Q: The residue that stands out at this site is a phenylalanine on a helix of the target, a broad aromatic side chain that a binder can press against. The target is a MoaD/ThiS family protein from Candidatus Bathyarchaeota archaeon, and the binder is a nanobody. Here are the two sequences, each numbered straight along the chain rather than by an antibody scheme.
Target: MVMKVKIKYGGLFSELTKKEGEELILDGESLNVSQLIAKLFNTYIDLAKFFENSPTKIFEYSMIFVNNKIVNPNEMSSTRLSGDDLVMFMPVVTGG
Starting nanobody: QVQLVESGGGLVQAGGSLRLSCAASGSDFNVVAQGWYRQAPGKQRELVATINVYGGTNYADSVKGRFTISRDNAKNTVYLQMNSLKPEDTAVYYCRHQIFEDVQMVSYWGQGTQVTVSS

Here is the predicted structure of the unmutated complex.
């Protein structure tokens, strides 16, 4: 089964990937947010370097949303992705 | 729709303490940041303290070490513990909730609560 996930990159993710977004086609039947992050770190060396290959460091700089629902750090492995899901990486809000 | 209610303000002697609370009515919203702002008469509103969705905090230099922001997610409530109060802390204090919904950021503000610090 082929699954397609939509990704939007905000802030630091846009800078480090050089993209505003992409569609990622996956061959596996199941993928969670932790596995998605691992694939992005393997694809984008600047992203991996900045976050030191540590997915939890992402949350110092960014929020992760799946279909407009926030993903907390302890939920990455339990947040499963389905076809046409939207994953958004956005900078944390500092209150400005 | 979200409504914010501040409480805990009042008159206090310099060196004293107050705890402000800001409760949000409503449920099931993505709060991505909460904060306290203040406005003294004739001055612009200024940031006092913020807390983001993951617990990161930020403070104005003038209140660092004296004020502490915290929250209780179960009650949708943010707090500001104000210690070692000074007359220059006198202001109307406003809470702010920033909510993410439908790929948009929306801010809600309370009506404000007066804090007066006498010398």
């Amino acid at each position: 089964m082929v699954m397609k996930v939509k990704i939007k990159y905000g802030g630091l993710f846009s800078e480090l990937t050089k993209k505003e977004g992409e569609e990622l086609i996956l061959d596996g039947e199941s993928l969670n947010v932790s596995q998605l992050i691992a694939k992005l770190f393997n694809t984008y060396i600047d992203l991996a370097k900045f976050f030191e290959n540590s997915p939890t460091k992402i949350f110092e700089y960014s929020m992760i949303f799946v279909n407009n629902k926030i993903v907390n750090p302890n939920e990455m492995s339990s947040t499963r992705l389905s076809g046409d899901d939207l994953v958004m990486f956005m900078p944390v809000v500092t209150g400005g | 729709q979200v409504q914010l209610v501040e409480s805990g303000g009042g008159l206090v002697q310099a060196g004293g303490s107050l705890r402000l609370s800001c409760a949000a009515s409503g449920s099931d919203f993505n709060v991505v940041a909460q904060g306290w702002y203040r406005q003294a008469p004739g001055k612009q509103r200024e940031l006092v303290a913020t807390i983001n969705v993951y617990g990161g905090t930020n403070y104005a230099d003038s209140v660092k070490g004296r004020f502490t922001i915290s929250r209780d997610n179960a009650k949708n409530t943010v707090y500001l513990q104000m210690n070692s109060l000074k007359p220059e802390d006198t202001a109307v204090y406003y809470c702010r909730h920033q909510i993410f919904e439908d790929v948009q950021m929306v801010s809600y503000w309370g009506q404000g609560t007066q804090v007066t610090v006498s010398s």
What meets that phenylalanine, and how far can the answers be trusted?

A: Everything said here about binding, structures and outcomes alike, rests on computed predictions, not measurements. The phenylalanine is the target's F59, and in the starting model the binder's Y54, in CDR2, packs against it. Y54 also covers the target's M63, I70, P73 and V92. Around it the target offers a mostly greasy strand surface (M63, F65, M88, M90) edged by polar loops at N67–N68 and D84–D85.

Q: Take N30Y, V53W and N58P together. In the start, N30 (CDR1) hydrogen-bonds through its side chain to the backbone of the target's N68, V53 (CDR2) packs on M63 and I70, and N58 (CDR2) only grazes T94. What happens?

A: This variant is expected to hurt badly, so the start remains the running best. The model finds no dependable placement for it, which leaves no new contacts to read. One plausible reason is size: tyrosine and tryptophan are much bulkier than the residues they replace. The three mutations can't be told apart.

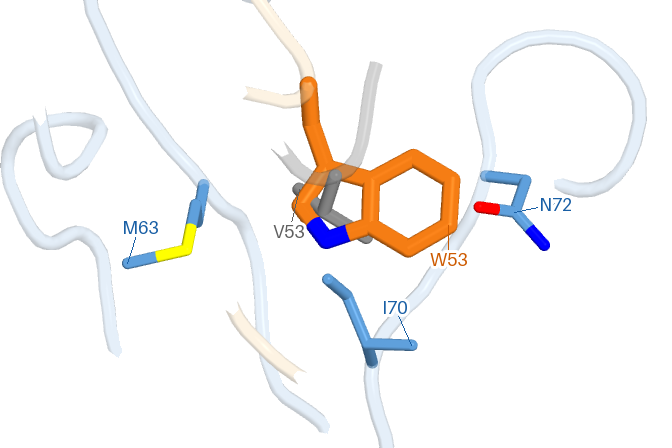
V53W beside the target's M63, I70 and N72, with the old side chain gray, the new one orange and the target blue; the variant is laid onto the earlier design's pose. In every panel, a dashed line is a polar contact in that particular model; the discussion ignores those that don't recur across predictions.

Q: Next, V32L, F100Q and D102S. V32 (CDR1) packs on the target's M63, F65 and V93; F100 (CDR3) packs on F65, N68, M88 and M90; D102 (CDR3) lies close to N68 without a firm contact. Does the set help?

A: It is expected to hurt, and the start is kept. Again no trustworthy pose emerges. F100Q may contribute, since it puts a polar side chain where an aromatic one met mostly greasy residues, but the mutations came as a group.

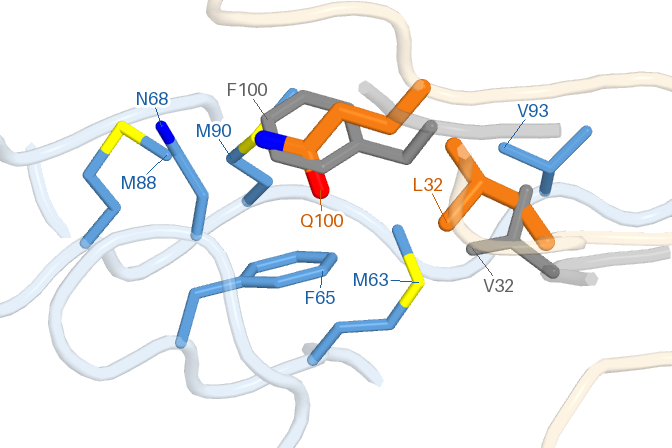
F100Q and V32L near the target's M63, F65, N68, M88, M90 and V93.

Q: What about N30D, Y54F and F100L? N30 holds the backbone of the target's N68. Y54 has its wide packing plus a side-chain hydrogen bond to the backbone of V71, and F100 has the contacts just described.

A: The prediction is that this hurts too, and the start stays in place. The binder's position can't be modelled with confidence. Phenylalanine at 54 keeps the aromatic ring but lacks the hydroxyl, so the bond to V71 can't be made in the same way; that may be part of the loss, with the other two changes equally open to blame.

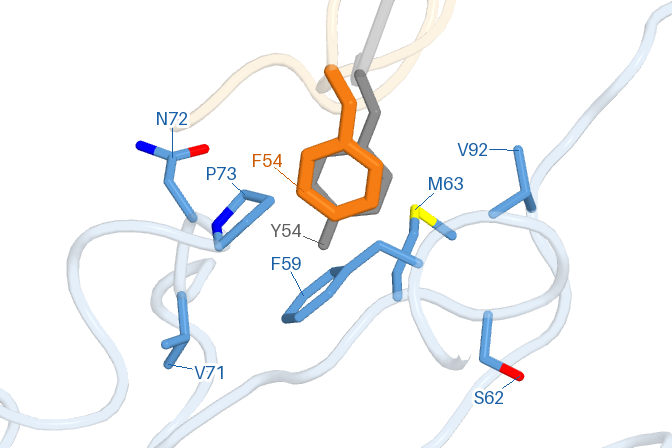
Y54F near the target's F59, S62, M63, V71, N72, P73 and V92.

Q: Now Y54W, Q98I and F100M, still on the start. Y54 and F100 are as before, while Q98 (CDR3) just brushes the target's V93.

A: This one is expected to help a great deal, and it becomes the running best. W54 packs on the target's F59, M63, I70, N72 and P73, and its side chain hydrogen-bonds to the backbone of F59 and S62. I98 now packs on V93, and M100 keeps F65 and M90. N30 gains packing on F65 and N52 on V92, while V53 gives up I70. Tryptophan pairs a large aromatic surface with a polar group, which plausibly suits this mixed patch, though the credit is shared among three mutations.

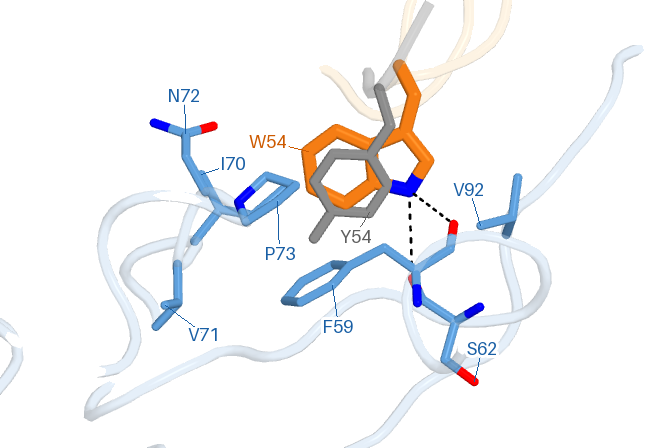
Y54W near the target's F59, S62, I70, V71, N72, P73 and V92.

Q: On that new background, try V53G with R96K. V53 packs on the target's M63, and R96 (CDR3) sits near G95 with little contact.

A: A heavy loss is expected, so the running best holds. No reliable pose comes back. Glycine has no side chain to cover M63, a likely weakness, whereas R96K at least keeps the positive charge.

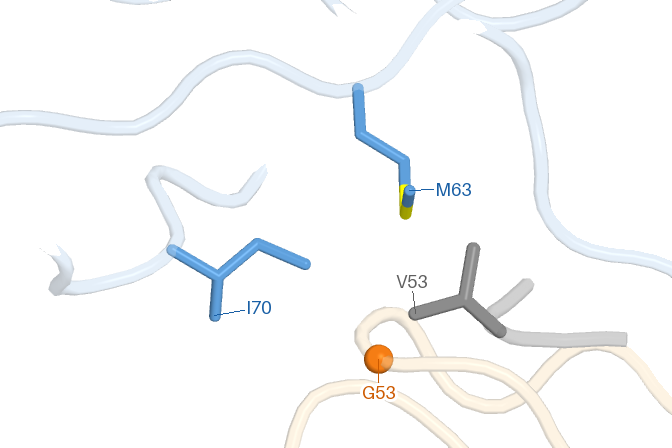
V53G near the target's M63 and I70.

Q: Then N30S and V103R. N30 bonds to the backbone of the target's N68 and packs on F65. V103 (CDR3) packs on M88, a greasy contact.

A: The pair is expected to help, and both mutations are carried forward. S30 hydrogen-bonds to the backbone of N68 and I70 and packs on I70. R103 bonds to N67 and to the backbone of D84, packs on N67 and L86, and hydrogen-bonds to N68 through its own backbone. D28 (CDR1) also picks up N68, by packing and by hydrogen bonds. In exchange, W54 loses N72, I98 loses V93 and M100 loses M90. A long, charged side chain can probably reach polar loop residues that valine can't.

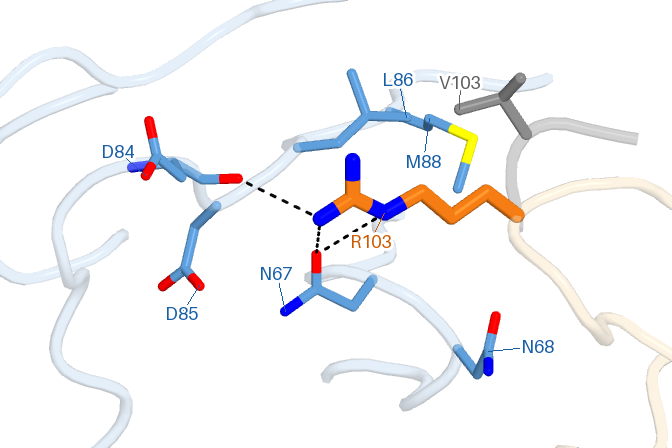
V103R near the target's N67, N68, D84, D85, L86 and M88, with the old binder laid onto the new pose.

Q: Suppose S30N restores the asparagine while A33L enlarges a neighbour. S30 has its bonds to N68 and I70, and A33 (CDR1) packs on the target's V93.

A: That is expected to hurt, and the running best is unchanged. N30 reaches only the backbone of N68, while L33 packs on V93 and T94. The bigger side chain does gain a contact, yet D28 loses all its contacts with N68, which may outweigh it. Which mutation causes that isn't clear.

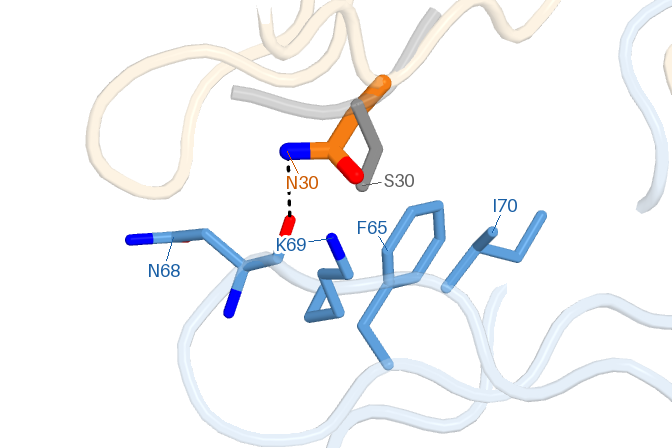
S30N near the target's F65, N68, K69 and I70.

Q: And R96T with M100V? R96 lies loosely against the target's G95 and G96; M100 packs on F65, N68 and M88.

A: Binding is expected to suffer, so neither mutation is kept. T96 does form a side-chain hydrogen bond to the backbone of G95, and I98 recovers V93, but V100 no longer touches M88. Valine is shorter than methionine, a plausible reason for the lost contact.

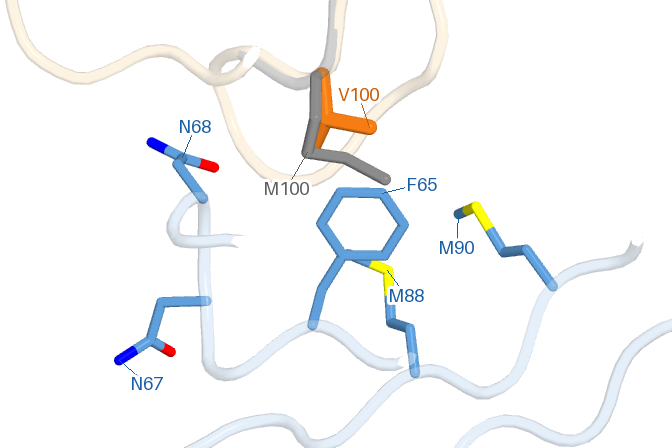
M100V near the target's F65, N67, N68, M88 and M90.

Q: Consider A33F, Q34S and W54Y. A33 packs on the target's V93, Q34 (CDR1) has no steady contact, and W54 covers F59, M63, I70 and P73 while bonding to the backbone of F59 and S62.

A: Little change is expected either way, and the running best stays. F33 packs on V93, T94 and G95. Y54 keeps F59 and the S62 bond and adds V92, but gives up M63, I70 and P73; T50 (CDR2) also loses G95. Gains around 33 may roughly offset losses around 54.

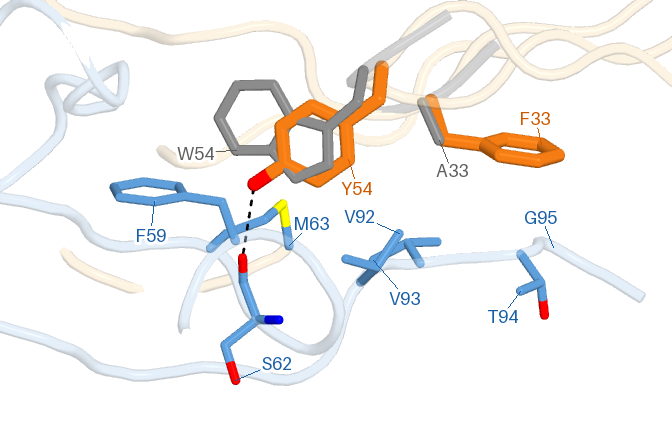
W54Y and A33F near the target's F59, S62, M63, V92, V93, T94 and G95.

Q: Now W54Y comes with V53S and I98T. V53 packs on the target's M63 and I70, W54 is as before, and I98 packs on G95.

A: The set is expected to hurt badly and is dropped. S53 hardly meets M63 or I70, Y54 packs on F59, M63 and P73 but has no hydrogen bond, and T98 merely skims G96. D28 also stops packing on N68. Serine is smaller and more polar than valine, a poor match for greasy neighbours, though three mutations share the blame.

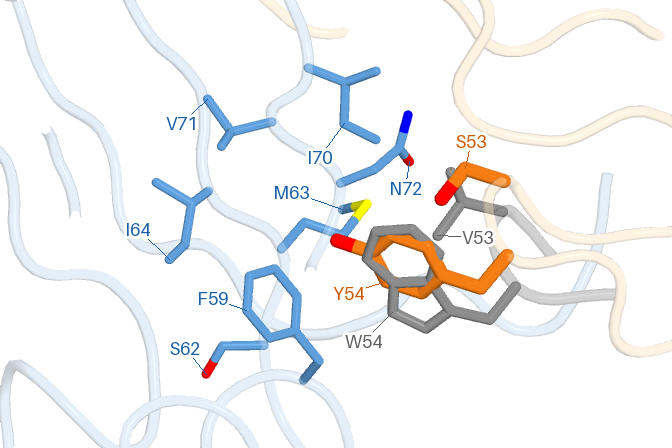
W54Y and V53S near the target's F59, S62, M63, I64, I70, V71 and N72.

Q: How about W54Y, N58D and R103G? N58 has no steady contact here. R103 holds the target's N67, N68, D84 and L86.

A: A large loss is expected, and the running best is retained. Only the backbone hydrogen bond to N68 survives at G103, and D28 lets go of N68 altogether. Y54 keeps F59, M63 and the S62 bond and adds V92; I98 gains V93 and M105 gains M63; D58 still touches nothing steadily. Glycine has no side chain to replace arginine's reach, which probably matters.

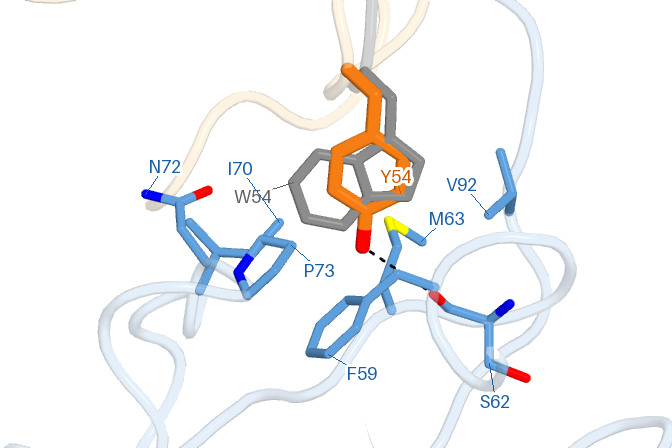
W54Y near the target's F59, S62, M63, I70, N72, P73 and V92.

Q: Two CDR1 mutations next: D28T and V32Q. D28 packs on the target's N68 and hydrogen-bonds to it, partly through its own backbone. V32 packs on M63, F65 and V93.

A: They are expected to do serious harm, and the running best stands. The modelled pose is too uncertain to read. Glutamine is polar where valine faced greasy side chains, and threonine lacks aspartate's charge; either could be at fault.

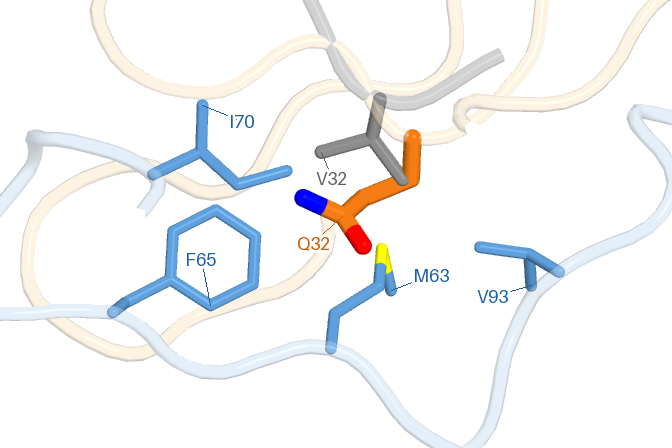
V32Q near the target's M63, F65, I70 and V93, laid onto the earlier design's pose.

Q: What if A33Y, R96G and D102G go in together? A33 packs on the target's V93, R96 sits lightly by G95 and G96, and D102 hydrogen-bonds to N68 through its backbone.

A: Much weaker binding is predicted, so all three are discarded. No placement can be relied on. The old contacts don't explain the size of the drop: two are modest, and the one at D102 doesn't use the side chain.

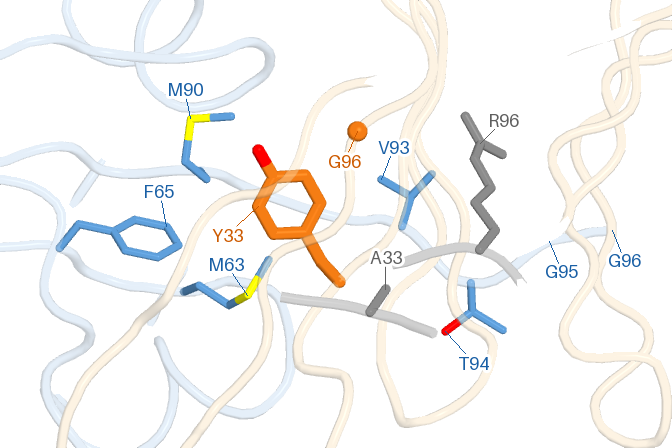
A33Y and R96G near the target's M63, F65, M90, V93, T94, G95 and G96.

Q: Try T50S, E101P and D102E. T50 bonds through its side chain to the backbone of the target's T94 and packs on G95, E101 (CDR3) is only near N68, and D102 has its backbone bond.

A: This is expected to hurt severely, and nothing carries over. The model gives no firm pose. Serine keeps a hydroxyl and glutamate keeps the charge, so E101P is the sharpest change in character, but that makes it a suspect, not a proven cause.

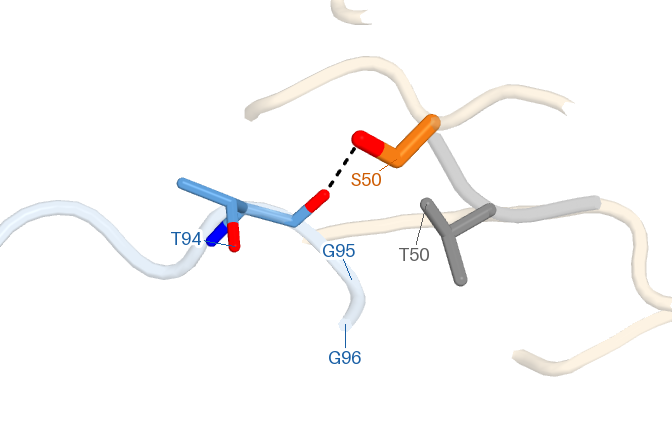
T50S near the target's T94, G95 and G96.

Q: And D28E, W54F and E101Y? D28 holds N68, W54 has its packing and two backbone bonds, and E101 is still only near N68.

A: Expect a steep loss; the running best is untouched. The binder can't be placed confidently. F54 stays aromatic but has no polar group for the bonds to F59 and S62, a possible factor alongside the other two mutations.

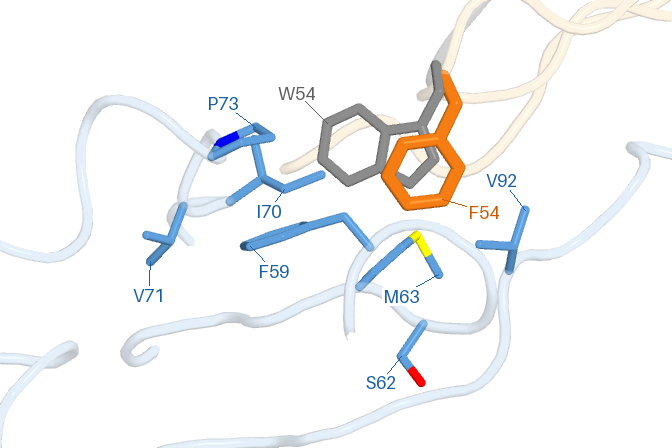
W54F near the target's F59, S62, M63, I70, V71, P73 and V92, laid onto the earlier design's pose.

Q: Then V53P, W54Y and R103P, which alter V53's packing on M63 and I70, W54's contacts, and R103's grip on N67, N68, D84 and L86.

A: The combination is expected to be very damaging, and it goes no further. Its pose is unresolved. Proline at 103 has neither the charge nor the length of arginine, one likely cost among three.

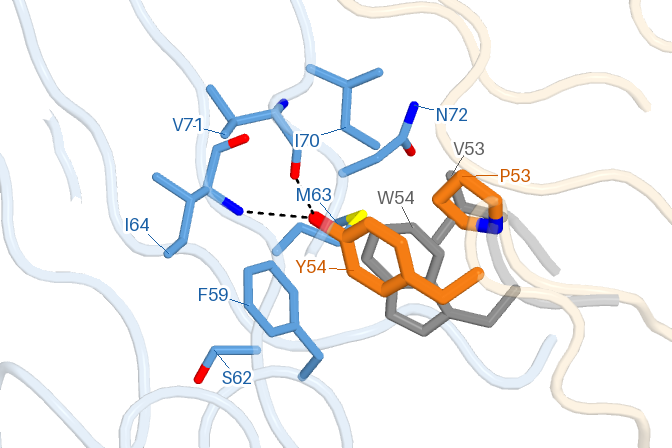
W54Y and V53P near the target's F59, S62, M63, I64, I70, V71 and N72.

Q: What does W54Y do with only Q34S beside it? Q34 has no steady contact, and W54 is as before.

A: The predicted effect is close to nil, and the running best keeps its tryptophan. Y54 packs on F59, M63 and V92 and still bonds to the backbone of S62; S34 comes near G95. Tyrosine, also aromatic with a polar group, seems a fair stand-in, so W54Y alone is unlikely to explain the heavy losses in the sets that contained it.

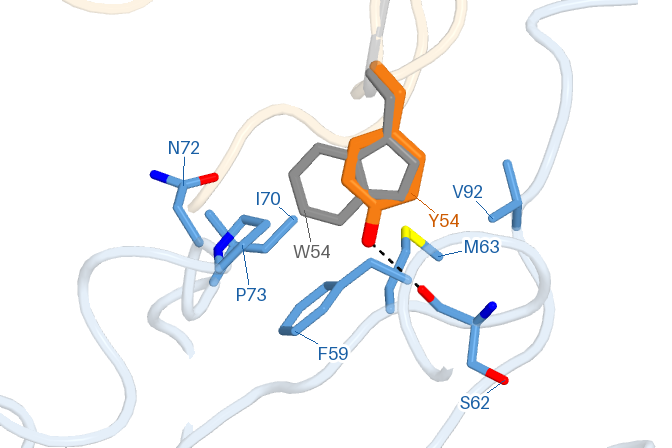
W54Y near the target's F59, S62, M63, I70, N72, P73 and V92.

Q: Back in CDR3, M100F and E101M. M100 packs on the target's F65, N68 and M88; E101 is near N68.

A: These are expected to hurt, and they are not kept. F100 packs on the same three residues, M101 is no closer than E101 was, and W54 regains N72. The visible cost is at R103, which loses N67 and its bond to the backbone of D84. Why it lets go isn't clear from the contacts.

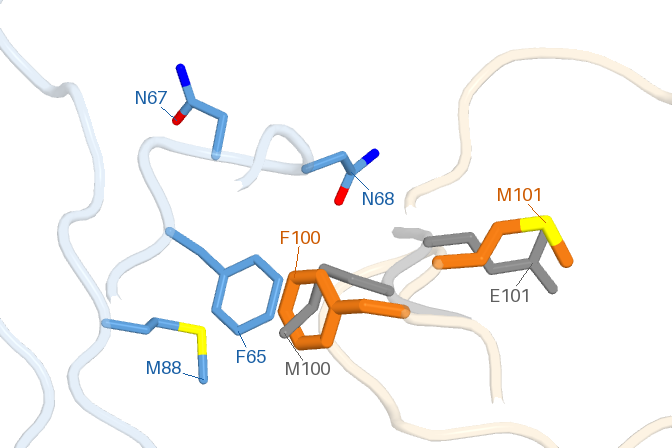
M100F and E101M near the target's F65, N67, N68 and M88.

Q: Finally for CDR1, A33F returns, now with G56K (CDR2) and S107D (CDR3). A33 packs on V93; G56 and S107 have no steady contact.

A: This set is expected to help, and it becomes the running best. F33 packs on V93, T94 and G95, while K56 and D107 still touch nothing steadily. T50 loses G95, W54 its bond to S62, and M105 its packing on M90. The larger aromatic surface at 33 is the likeliest visible gain, but the two charged mutations may contribute in ways the contacts don't show.

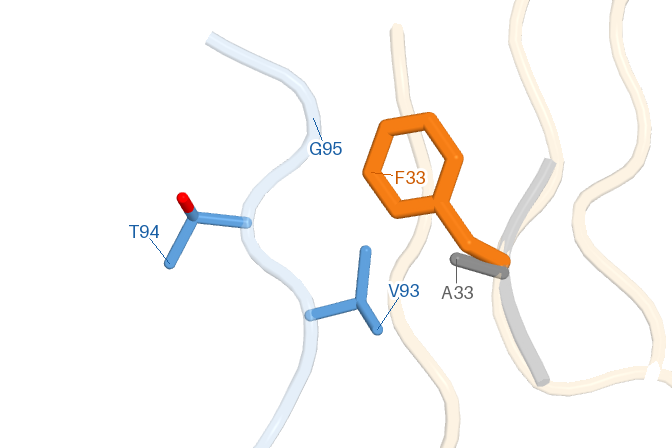
A33F near the target's V93, T94 and G95.

Q: So which design ends up best?

A: That last variant is the overall best, with a confident modelled interface and far stronger predicted binding than the start. It carries N30S, A33F, Y54W, G56K, Q98I, F100M, V103R and S107D.
Final nanobody: QVQLVESGGGLVQAGGSLRLSCAASGSDFSVVFQGWYRQAPGKQRELVATINVWGKTNYADSVKGRFTISRDNAKNTVYLQMNSLKPEDTAVYYCRHIIMEDRQMVDYWGQGTQVTVSS

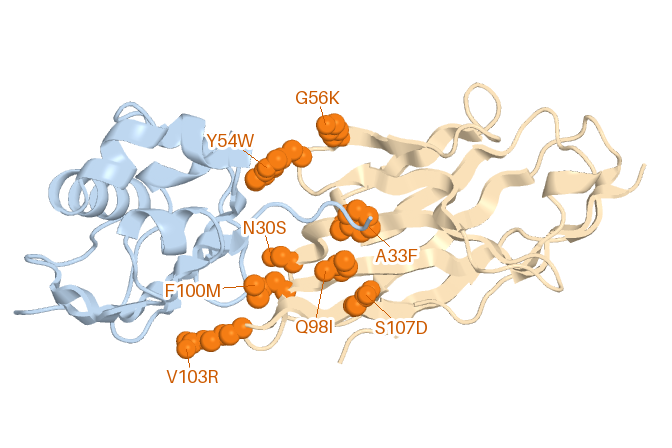
The whole final complex, target pale blue and binder pale orange, with the side chains that differ from the start shown as orange spheres.

Q: What does this target want from a binder?

A: The predictions favor a large aromatic side chain with a polar group at 54, set against F59, M63 and P73: tryptophan, or tyrosine at little cost, whereas both sets with phenylalanine lose. They favor valine at 53 and 32, facing M63; every set that replaces either one loses. At 100, methionine against F65 and M88 fares best, though its neighbours changed with it. At 103, arginine suits the N67 and D84 edge, and sets with glycine or proline there fall hard. Aspartate at 28 and serine at 30 go with a good hold on N68. At 33, phenylalanine looks favorable, while the sets with leucine or tyrosine lose. What to avoid is a polar or missing side chain over the greasy strands, or a short one at the polar edge. Since most mutations came in groups, these are leanings, not isolated effects.